The target is the disintegrin domain of human ADAMTS10 (a disintegrin and metalloproteinase with thrombospondin motifs 10).

Target sequence: QDFVYPTVAPGQAYDADEQCRFQHGVKSRQCKYGEVCSELWCLSKSNRCITNSIPAAEGTLCQTHTIDKGWCYKRVCVPFGSRPEGV

Starting nanobody, numbered sequentially: QVQLQESGGGLVQPGGSLRLSCAASGFTFSDYDMSWVRQAPGEGREWVSYINRDGDKKYYADSVKGRFTIARDNVKNTLYLLMDSLKSDDTAVYYCARHKNPASRNRIPFAFDVWGQGTQVTVSS

Predicted starting complex, target first:
């Protein structure tokens, strides 16, 4: 498997709000209610919460009901530095 | 076999009302938060409204707040959207969608794992 070693993951260089602004303009941001890793939901120019069914970039900060702080990995929010139970 | 089926769409005049229904089968409906999502032709999918599994928390997009009411009947396994004061901007296919995860304190996770086929709502001016 070819692997490129970037300095930072793209979602660590651009947060979800910035990713929305790239897609929808300077006033956009992620929706107040959205989770980002499966699909990024953004405010449109008309201030509606929409998606083009594209996930946030790898490394984007995320939160779920069970994960207080995490980052997006392969469309899933995974916790920072967590260890599996029984390690 | 897990299925959501919407109904109740149709053609309505501006200012009119419609009631959409979404029948759920093949899963325990009362274990899941639900949303309505709509899509106008040539546009991305737009979230409309959310209701938690118990029916005691409801949220609405600003574009529909005060005009639409979401409800659920966990005995009949049915989700509803009552739409009043309809405008031409409300023309879309309306989908019910099952949330993968429950809402956190200040976030609704917009990850959906089951979608209905949709019902067309047309508001003609």
């Amino acid at each position: 498997q070819d692997f490129v070693y970037p300095t930072v993951a793209p979602g660590q260089a651009y947060d979800a709000d910035e990713q929305c602004r790239f897609q929808h303009g300077v006033k956009s941001r992620q929706c107040k209610y959205g989770e980002v890793c499966s699909e990024l939901w953004c405010l449109s120019k008309s201030n509606r919460c929409i998606t083009n069914s594209i996930p946030a970039a790898e490394g984007t900060l995320c939160q779920t009901h069970t994960i207080d702080k995490g980052w997006c990995y392969k469309r899933v929010c995974v916790p920072f530095g967590s260890r599996p139970e029984g390690v | 076999q897990v299925q959501l089926q919407e109904s109740g769409g149709g053609l309505v005049q501006p200012g009119g009302s419609l009631r959409l229904s979404c029948a759920a089968s093949g899963f325990t409906f009362s274990d899941y938060d639900m949303s309505w999502v709509r899509q106008a032709p040539g546009e991305g999918r737009e979230w409309v409204s959310y209701i938690n599994r118990d029916g005691d928390k409801k949220y609405y997009a600003d574009s529909v707040k005060g005009r639409f009411t979401i409800a659920r009947d966990n005995v009949k396994n049915t989700l509803y959207l009552l739409m009043d004061s309809l405008k031409s901007d409300d023309t879309a296919v309306y989908y019910c969608a099952r949330h993968k995860n429950p809402a956190s304190r200040n976030r609704i996770p917009f990850a959906f794992d089951v979608w209905g086929q949709g019902t067309q709502v047309t508001v003609s001016s």

All structures and effects described here are computed, and none has been measured in an experiment.

The first mutant carries N101Y and R107Y in CDR3, and predicted binding is improved. The starting nanobody has no reliably modelled pose, whereas the new Tyr107 rests against target Tyr33. Tyr101 finds no lasting partner. Aromatic packing may help settle the loop, but neither change is tested alone. This mutant becomes the incumbent, the design to beat.

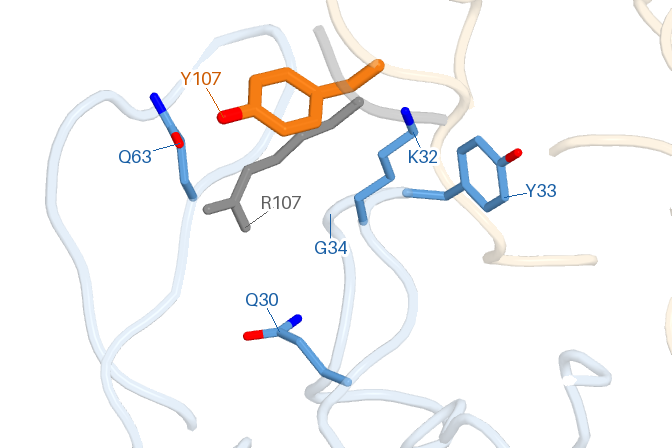
R107Y, with the old side chain gray, the new one orange, and target residues including Tyr33, Gly34 and Gln63 blue. Each close-up shows one of several predicted models, with close polar atoms joined by dashes; the discussion ignores those that don't recur across predictions.

With P102L, I108F and A111S, predicted binding is probably reduced. Leu102 loses the proline's contact with target His65. Position 108 shifts its packing from target Tyr33 to Lys32, while forming a backbone hydrogen bond with Tyr33, and Ser111 trades target Glu35 for a hydrogen bond to Ser38. Binder Phe110 also loses its backbone bond to target Trp41, which may outweigh the gains. The incumbent stays.

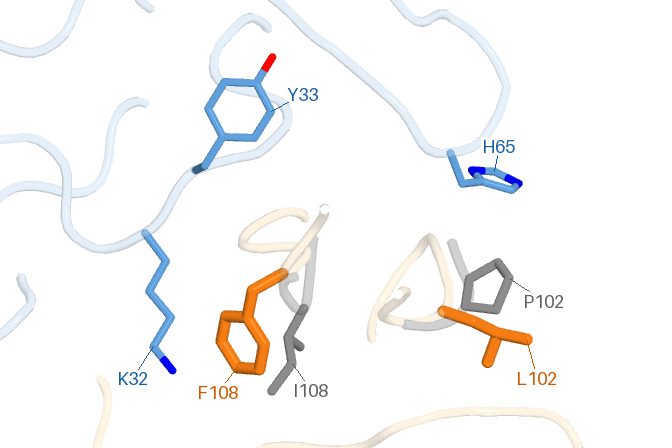
I108F and P102L beside target Lys32, Tyr33 and His65.

A111H alone leaves predicted binding essentially unchanged. The histidine lies against target Ser38 instead of Glu35. Binder Tyr59 and Ser104 gain packing, but the backbone bond to target Trp41 is lost again. These effects may cancel, and Ala111 is retained.

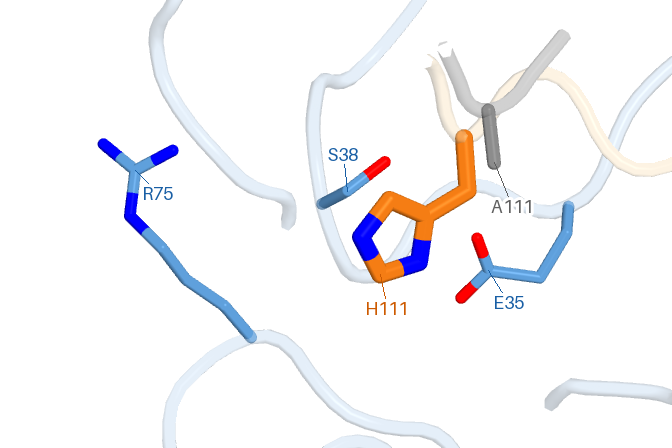
A111H with target Glu35, Ser38 and Arg75.

Next come R105P, P109S and F110L, which improve predicted binding. Position 105 has no stable contact before or after, and Ser109 only grazes target Glu35, where the proline packed. Leu110 gives up target Cys49 but keeps the packing on Tyr33 and Trp41 and the backbone bond to Trp41. The contacts do not explain the gain; relocating a proline may give the loop a more suitable shape. All three changes are kept.

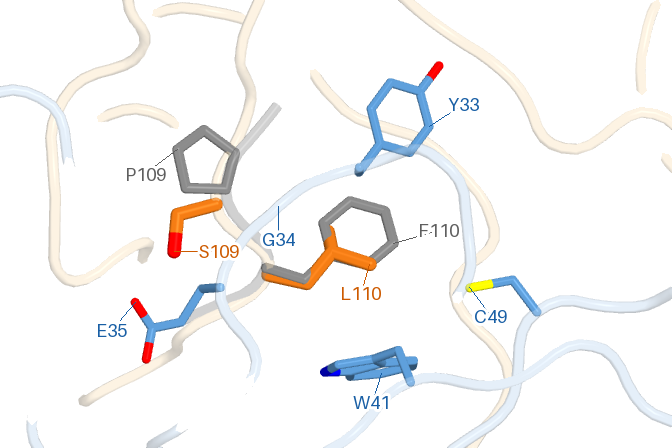
F110L and P109S among target Tyr33, Glu35, Trp41 and Cys49.

Pairing H99D with Y107R leaves predicted binding about the same. Position 99 engages nothing on the target in either form. Binder Tyr107 lay against target Gly34 and hydrogen-bonded to the Gln63 backbone, and arginine makes similar contacts with target Thr64. The exchange looks even in this setting, and neither change is adopted.

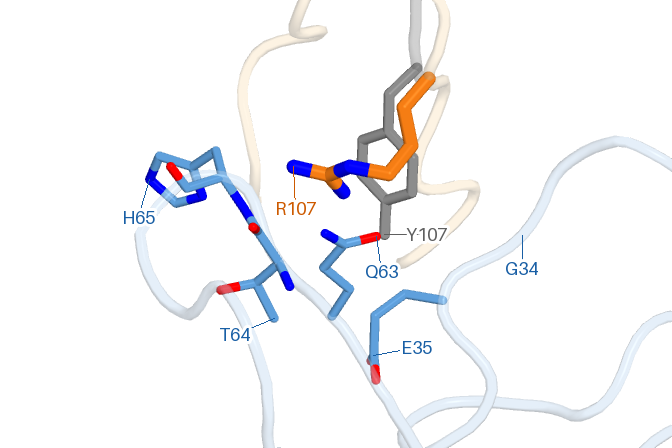
Y107R near target Gly34, Gln63 and Thr64.

The mutant with S30G in CDR1 and R53W and D54K in CDR2 shows reduced predicted binding. None of these positions holds a target contact, before or after. Binder Lys65 comes close to target Lys32, a possible repulsion, but that also happened with A111H at no net cost. The cause is unclear, and the incumbent stands.

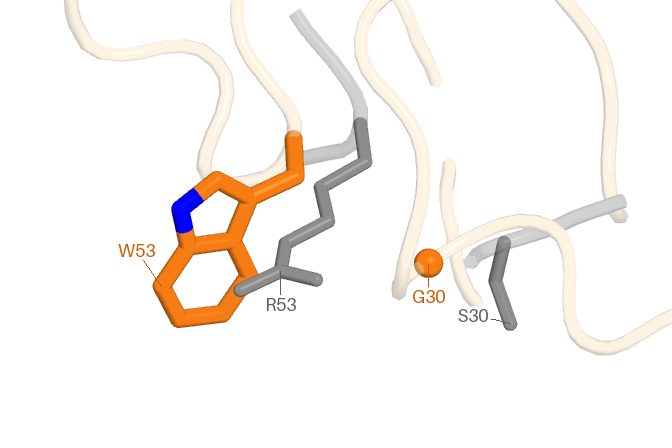
S30G and R53W, with no target residue near enough to draw.

Combining Y107R, S109P and L110F reduces predicted binding. Arg107 hydrogen-bonds to target Gln63 and the Gly34 backbone, Pro109 packs against target Glu35, and Phe110 regains target Cys49. Added contacts evidently need not mean a better design. Since arginine was tolerated earlier, suspicion falls on the reversions at 109 and 110, though neither is isolated. The mutant is dropped.

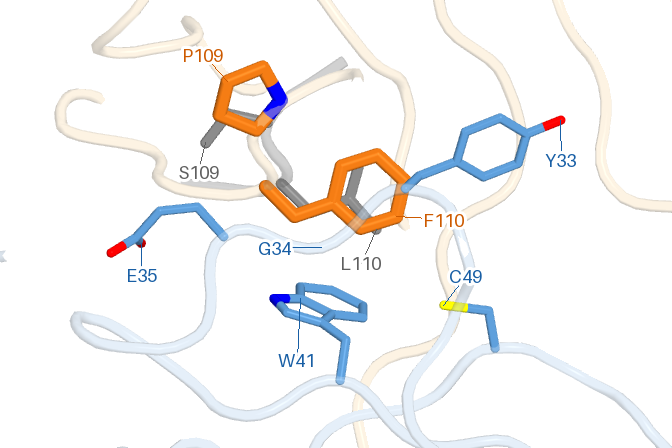
L110F and S109P with target Tyr33, Glu35, Trp41 and Cys49.

R53W, H99D and A103K together give improved predicted binding. None touches the target steadily, yet their neighbours rearrange. Binder Lys100 forms a salt bridge with target Glu35, and binder Tyr101 and Tyr107 hydrogen-bond to the same glutamate, while binder Pro102 leaves target His65. A positive charge and hydroxyl donors suit a carboxylate well, so the benefit is plausibly indirect. This mutant becomes the incumbent.

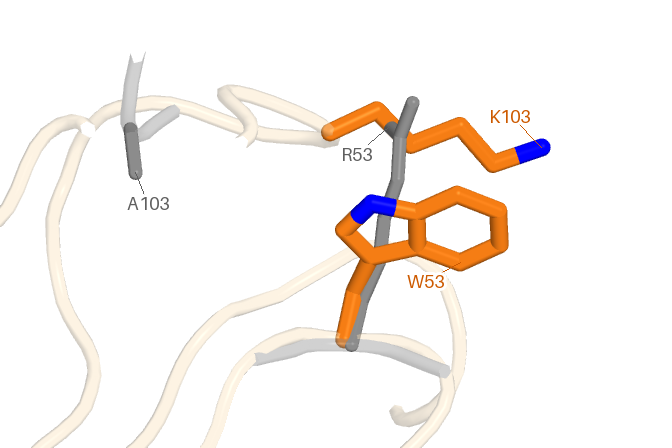
A103K and R53W, with the old binder laid onto the new pose and no target residue within drawing range.

After K100Y, Y101M and Y107T, predicted binding is greatly reduced. Tyr100 cannot replace the salt bridge to target Glu35, Met101 keeps only the packing on target His65, and the short Thr107 scarcely reaches that histidine. Stripping the glutamate of these polar partners is the likely cause, and the changes are discarded.

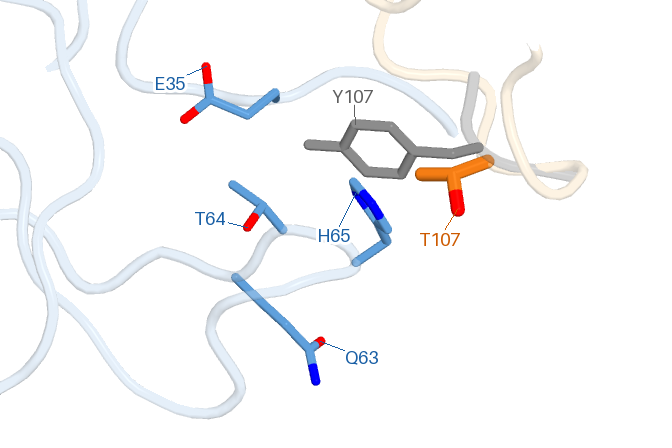
Y107T facing target Glu35, Gln63, Thr64 and His65.

Restoring starting residues through Y101N, Y107R and S109P reduces predicted binding. Asn101 loses the tyrosine's contacts. Arg107 still lies along target Gln63, Thr64 and His65 but makes no bond to Glu35, and the salt bridge from binder Lys100 disappears too. Pro109 preserves the backbone bond to target Glu35, which apparently cannot compensate. The incumbent remains.

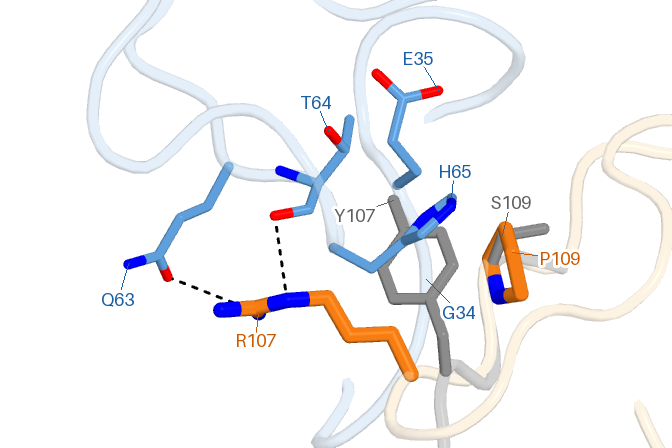
Y107R and S109P near target Glu35, Gln63, Thr64 and His65.

For D54K, Y107P and S109P, the result is reduced predicted binding. Position 54 stays out of contact, and Pro109 keeps the serine's backbone bond. Pro107 touches target His65, but loses Thr64 and has no hydroxyl to offer Glu35. Binder Lys100 also loses its salt bridge, again suggesting a weakened hold on the glutamate. Nothing is carried forward.

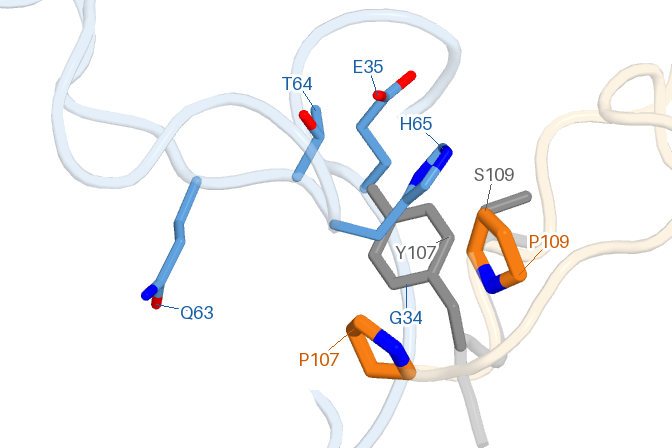
Y107P and S109P alongside target Glu35, Thr64 and His65.

Y59S in CDR2, together with K100Y, reduces predicted binding. Ser59 packs and hydrogen-bonds with target Tyr33, which the tyrosine only brushed. However, Tyr100 forfeits the salt bridge, and binder Tyr101 and Tyr107 lose their hydrogen bonds to target Glu35 despite being left unaltered. Lys100 may therefore organize the whole polar cluster. The incumbent is retained.

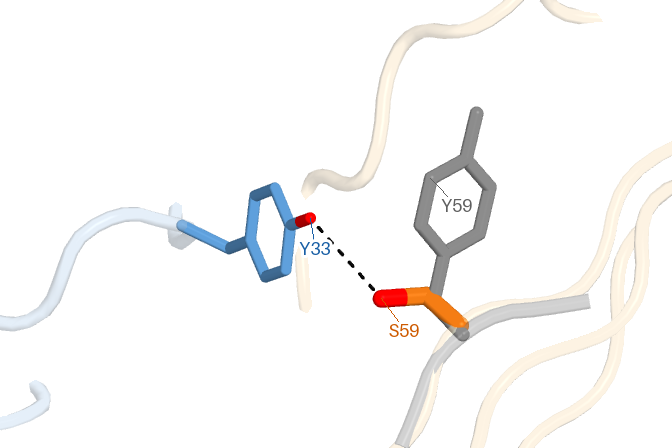
Y59S next to target Tyr33.

When Y107P and S109P are made on their own, predicted binding is sharply reduced. Pro107 holds no target contact, and Pro109 packs against target Lys32 instead of bonding to the Glu35 backbone. Binder Trp47 and Ile108 both leave target Tyr33, suggesting a wider shift in the pose. The pair is rejected.

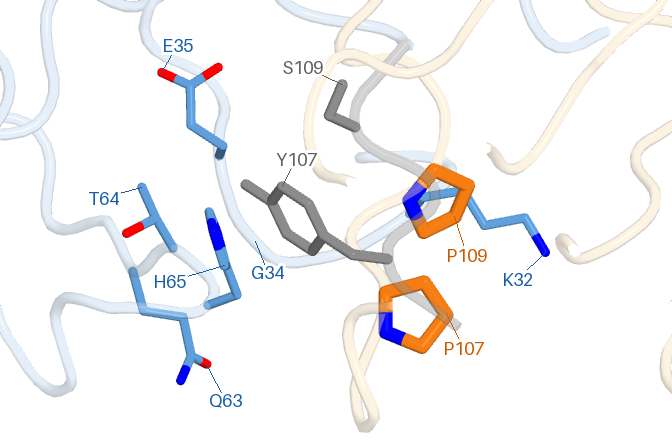
Y107P and S109P with target Lys32, Glu35, Thor64 and His65.

D54K by itself improves predicted binding. Neither aspartate nor lysine makes a persistent target contact here, although binder Pro105 now settles against target His65. The gain belongs to this change, but its mechanism is uncertain, perhaps longer-range electrostatics or a small loop adjustment. Lys54 joins the incumbent, showing how a useful change can be hidden in unsuccessful combinations.

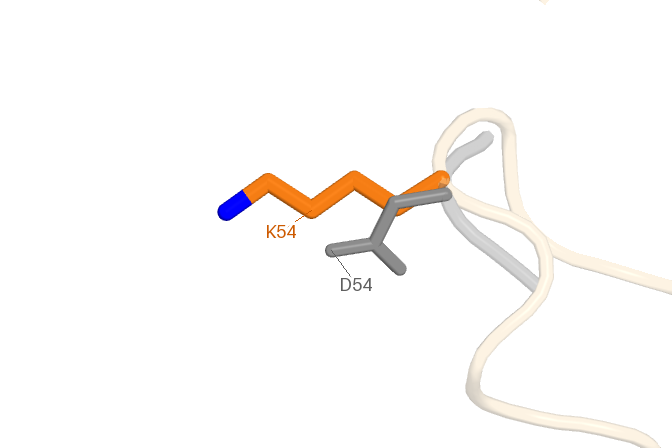
D54K, with no target residue close enough to show.

With P105S and F112V, predicted binding is much reduced. Ser105 lets go of target His65, and the smaller Val112 no longer reaches target Trp41. Binder Tyr107 also loses its hydrogen bonds to target Glu35 and Gln63. A looser loop and poorer hydrophobic cover could both contribute, and neither change is kept.

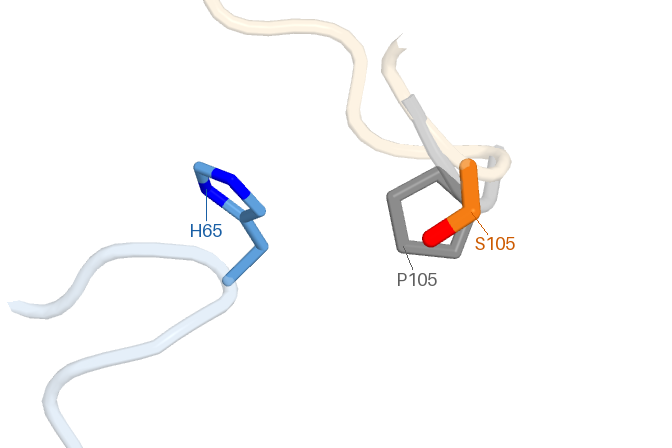
P105S beside target His65.

D33N, N106R and Y107G bring a large reduction in predicted binding. Binder position 33 remains out of contact. Arg106 newly reaches target Thr64 and His65, but Gly107 loses everything the tyrosine did, and the backbone bond from binder Ile108 to target Gly34 breaks. A neighbouring arginine seems a poor substitute for the ring and its hydroxyl. The incumbent holds.

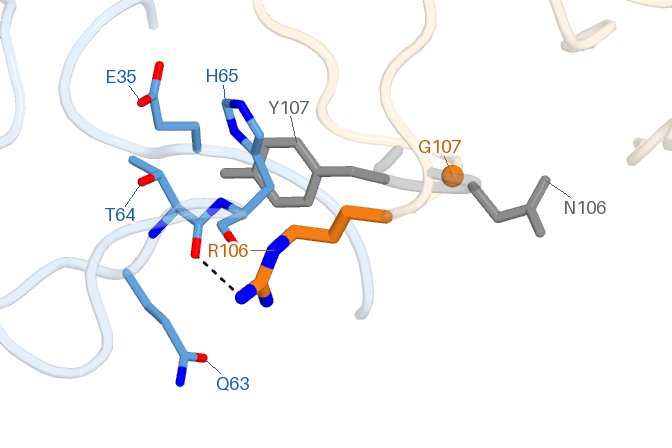
Y107G and N106R near target Glu35, Gln63, Thr64 and His65.

Y107S with F112I leaves predicted binding strongly reduced. Ile112 still contacts target Trp41, whereas Ser107 merely skims target His65, and binder Ile108 loses its backbone bond. Serine has a hydroxyl but presumably lacks the reach and packing surface of tyrosine, though a cost from Ile112 cannot be excluded. Both changes are set aside.

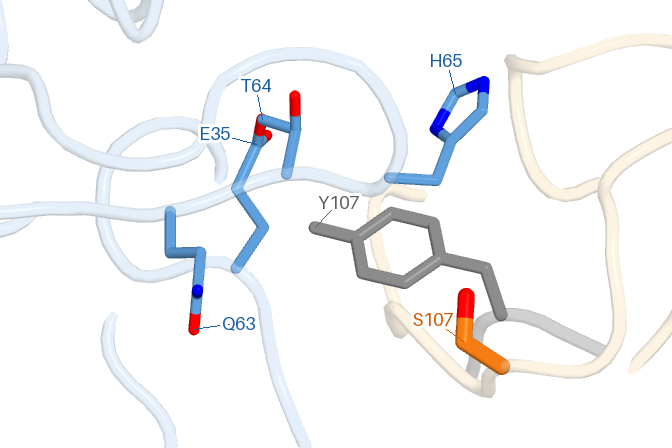
Y107S opposite target Glu35, Gln63, Thor64 and His65.

In the mutant carrying S30G, Y107P and S109P, predicted binding is greatly reduced. Position 30 contacts nothing on the target, and Pro109 maintains the backbone bond to target Glu35. Pro107 retains only target His65, so losing the tyrosine's hydrogen bonds is again a likely contributor. The incumbent is not replaced.

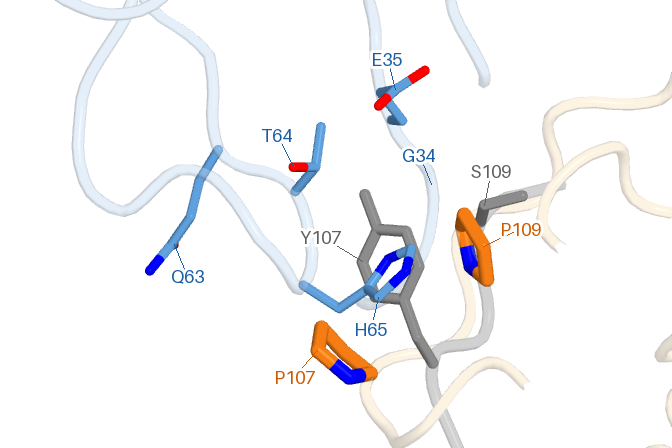
Y107P and S109P among target Gly34, Glu35, Gln63 and His65.

The best design overall carries R53W, D54K, H99D, N101Y, A103K, R105P, R107Y, P109S and F110L. Its predicted binding is greatly improved over the start, and its interface is modelled with confidence.

Final sequence: QVQLQESGGGLVQPGGSLRLSCAASGFTFSDYDMSWVRQAPGEGREWVSYINWKGDKKYYADSVKGRFTIARDNVKNTLYLLMDSLKSDDTAVYYCARDKYPKSPNYISLAFDVWGQGTQVTVSS

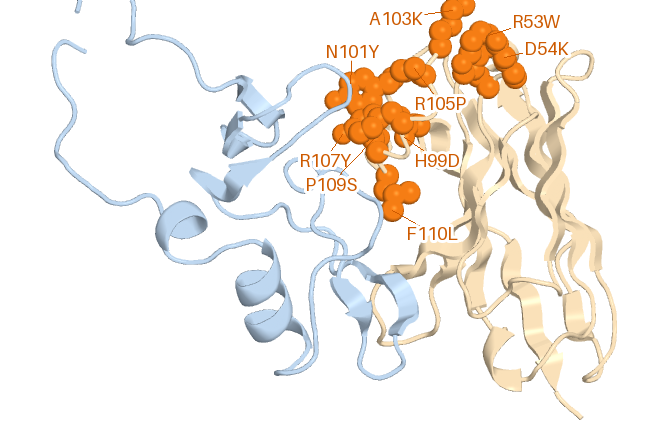
The final complex, with the target pale blue, the binder pale orange and side chains that differ from the start as orange spheres.

The predictions favor a binder that surrounds target Glu35 with hydrogen-bonding partners. Tyrosines at binder positions 101 and 107 do this while packing against target His65, and Tyr107 also reaches target Gln63 and Thr64. Lysine at 100 appears to support the arrangement, although its salt bridge is not among the final model's steady contacts. The backbones of binder Ile108 and Ser109 pair with target Gly34 and Glu35, and binder Pro105 adds packing on target His65.

They also favor hydrophobic cover over target Tyr33 and Trp41, supplied by binder Ile108, Leu110 and Phe112 with framework Val37 and Trp47. Framework Arg45 and Trp47 make backbone bonds to the target strand at Thr51 and Cys49, and the binder's acidic Glu46 and Asp89 pair with target Arg48, though none of these framework positions was varied. Away from the contacts, lysine is preferred to aspartate at binder position 54.

The changes to avoid, all judged from combinations, are small residues or proline at 107, tyrosine in place of Lys100, loss of Tyr101, and a smaller side chain at 112. Proline is best kept at 105 and left out of 109.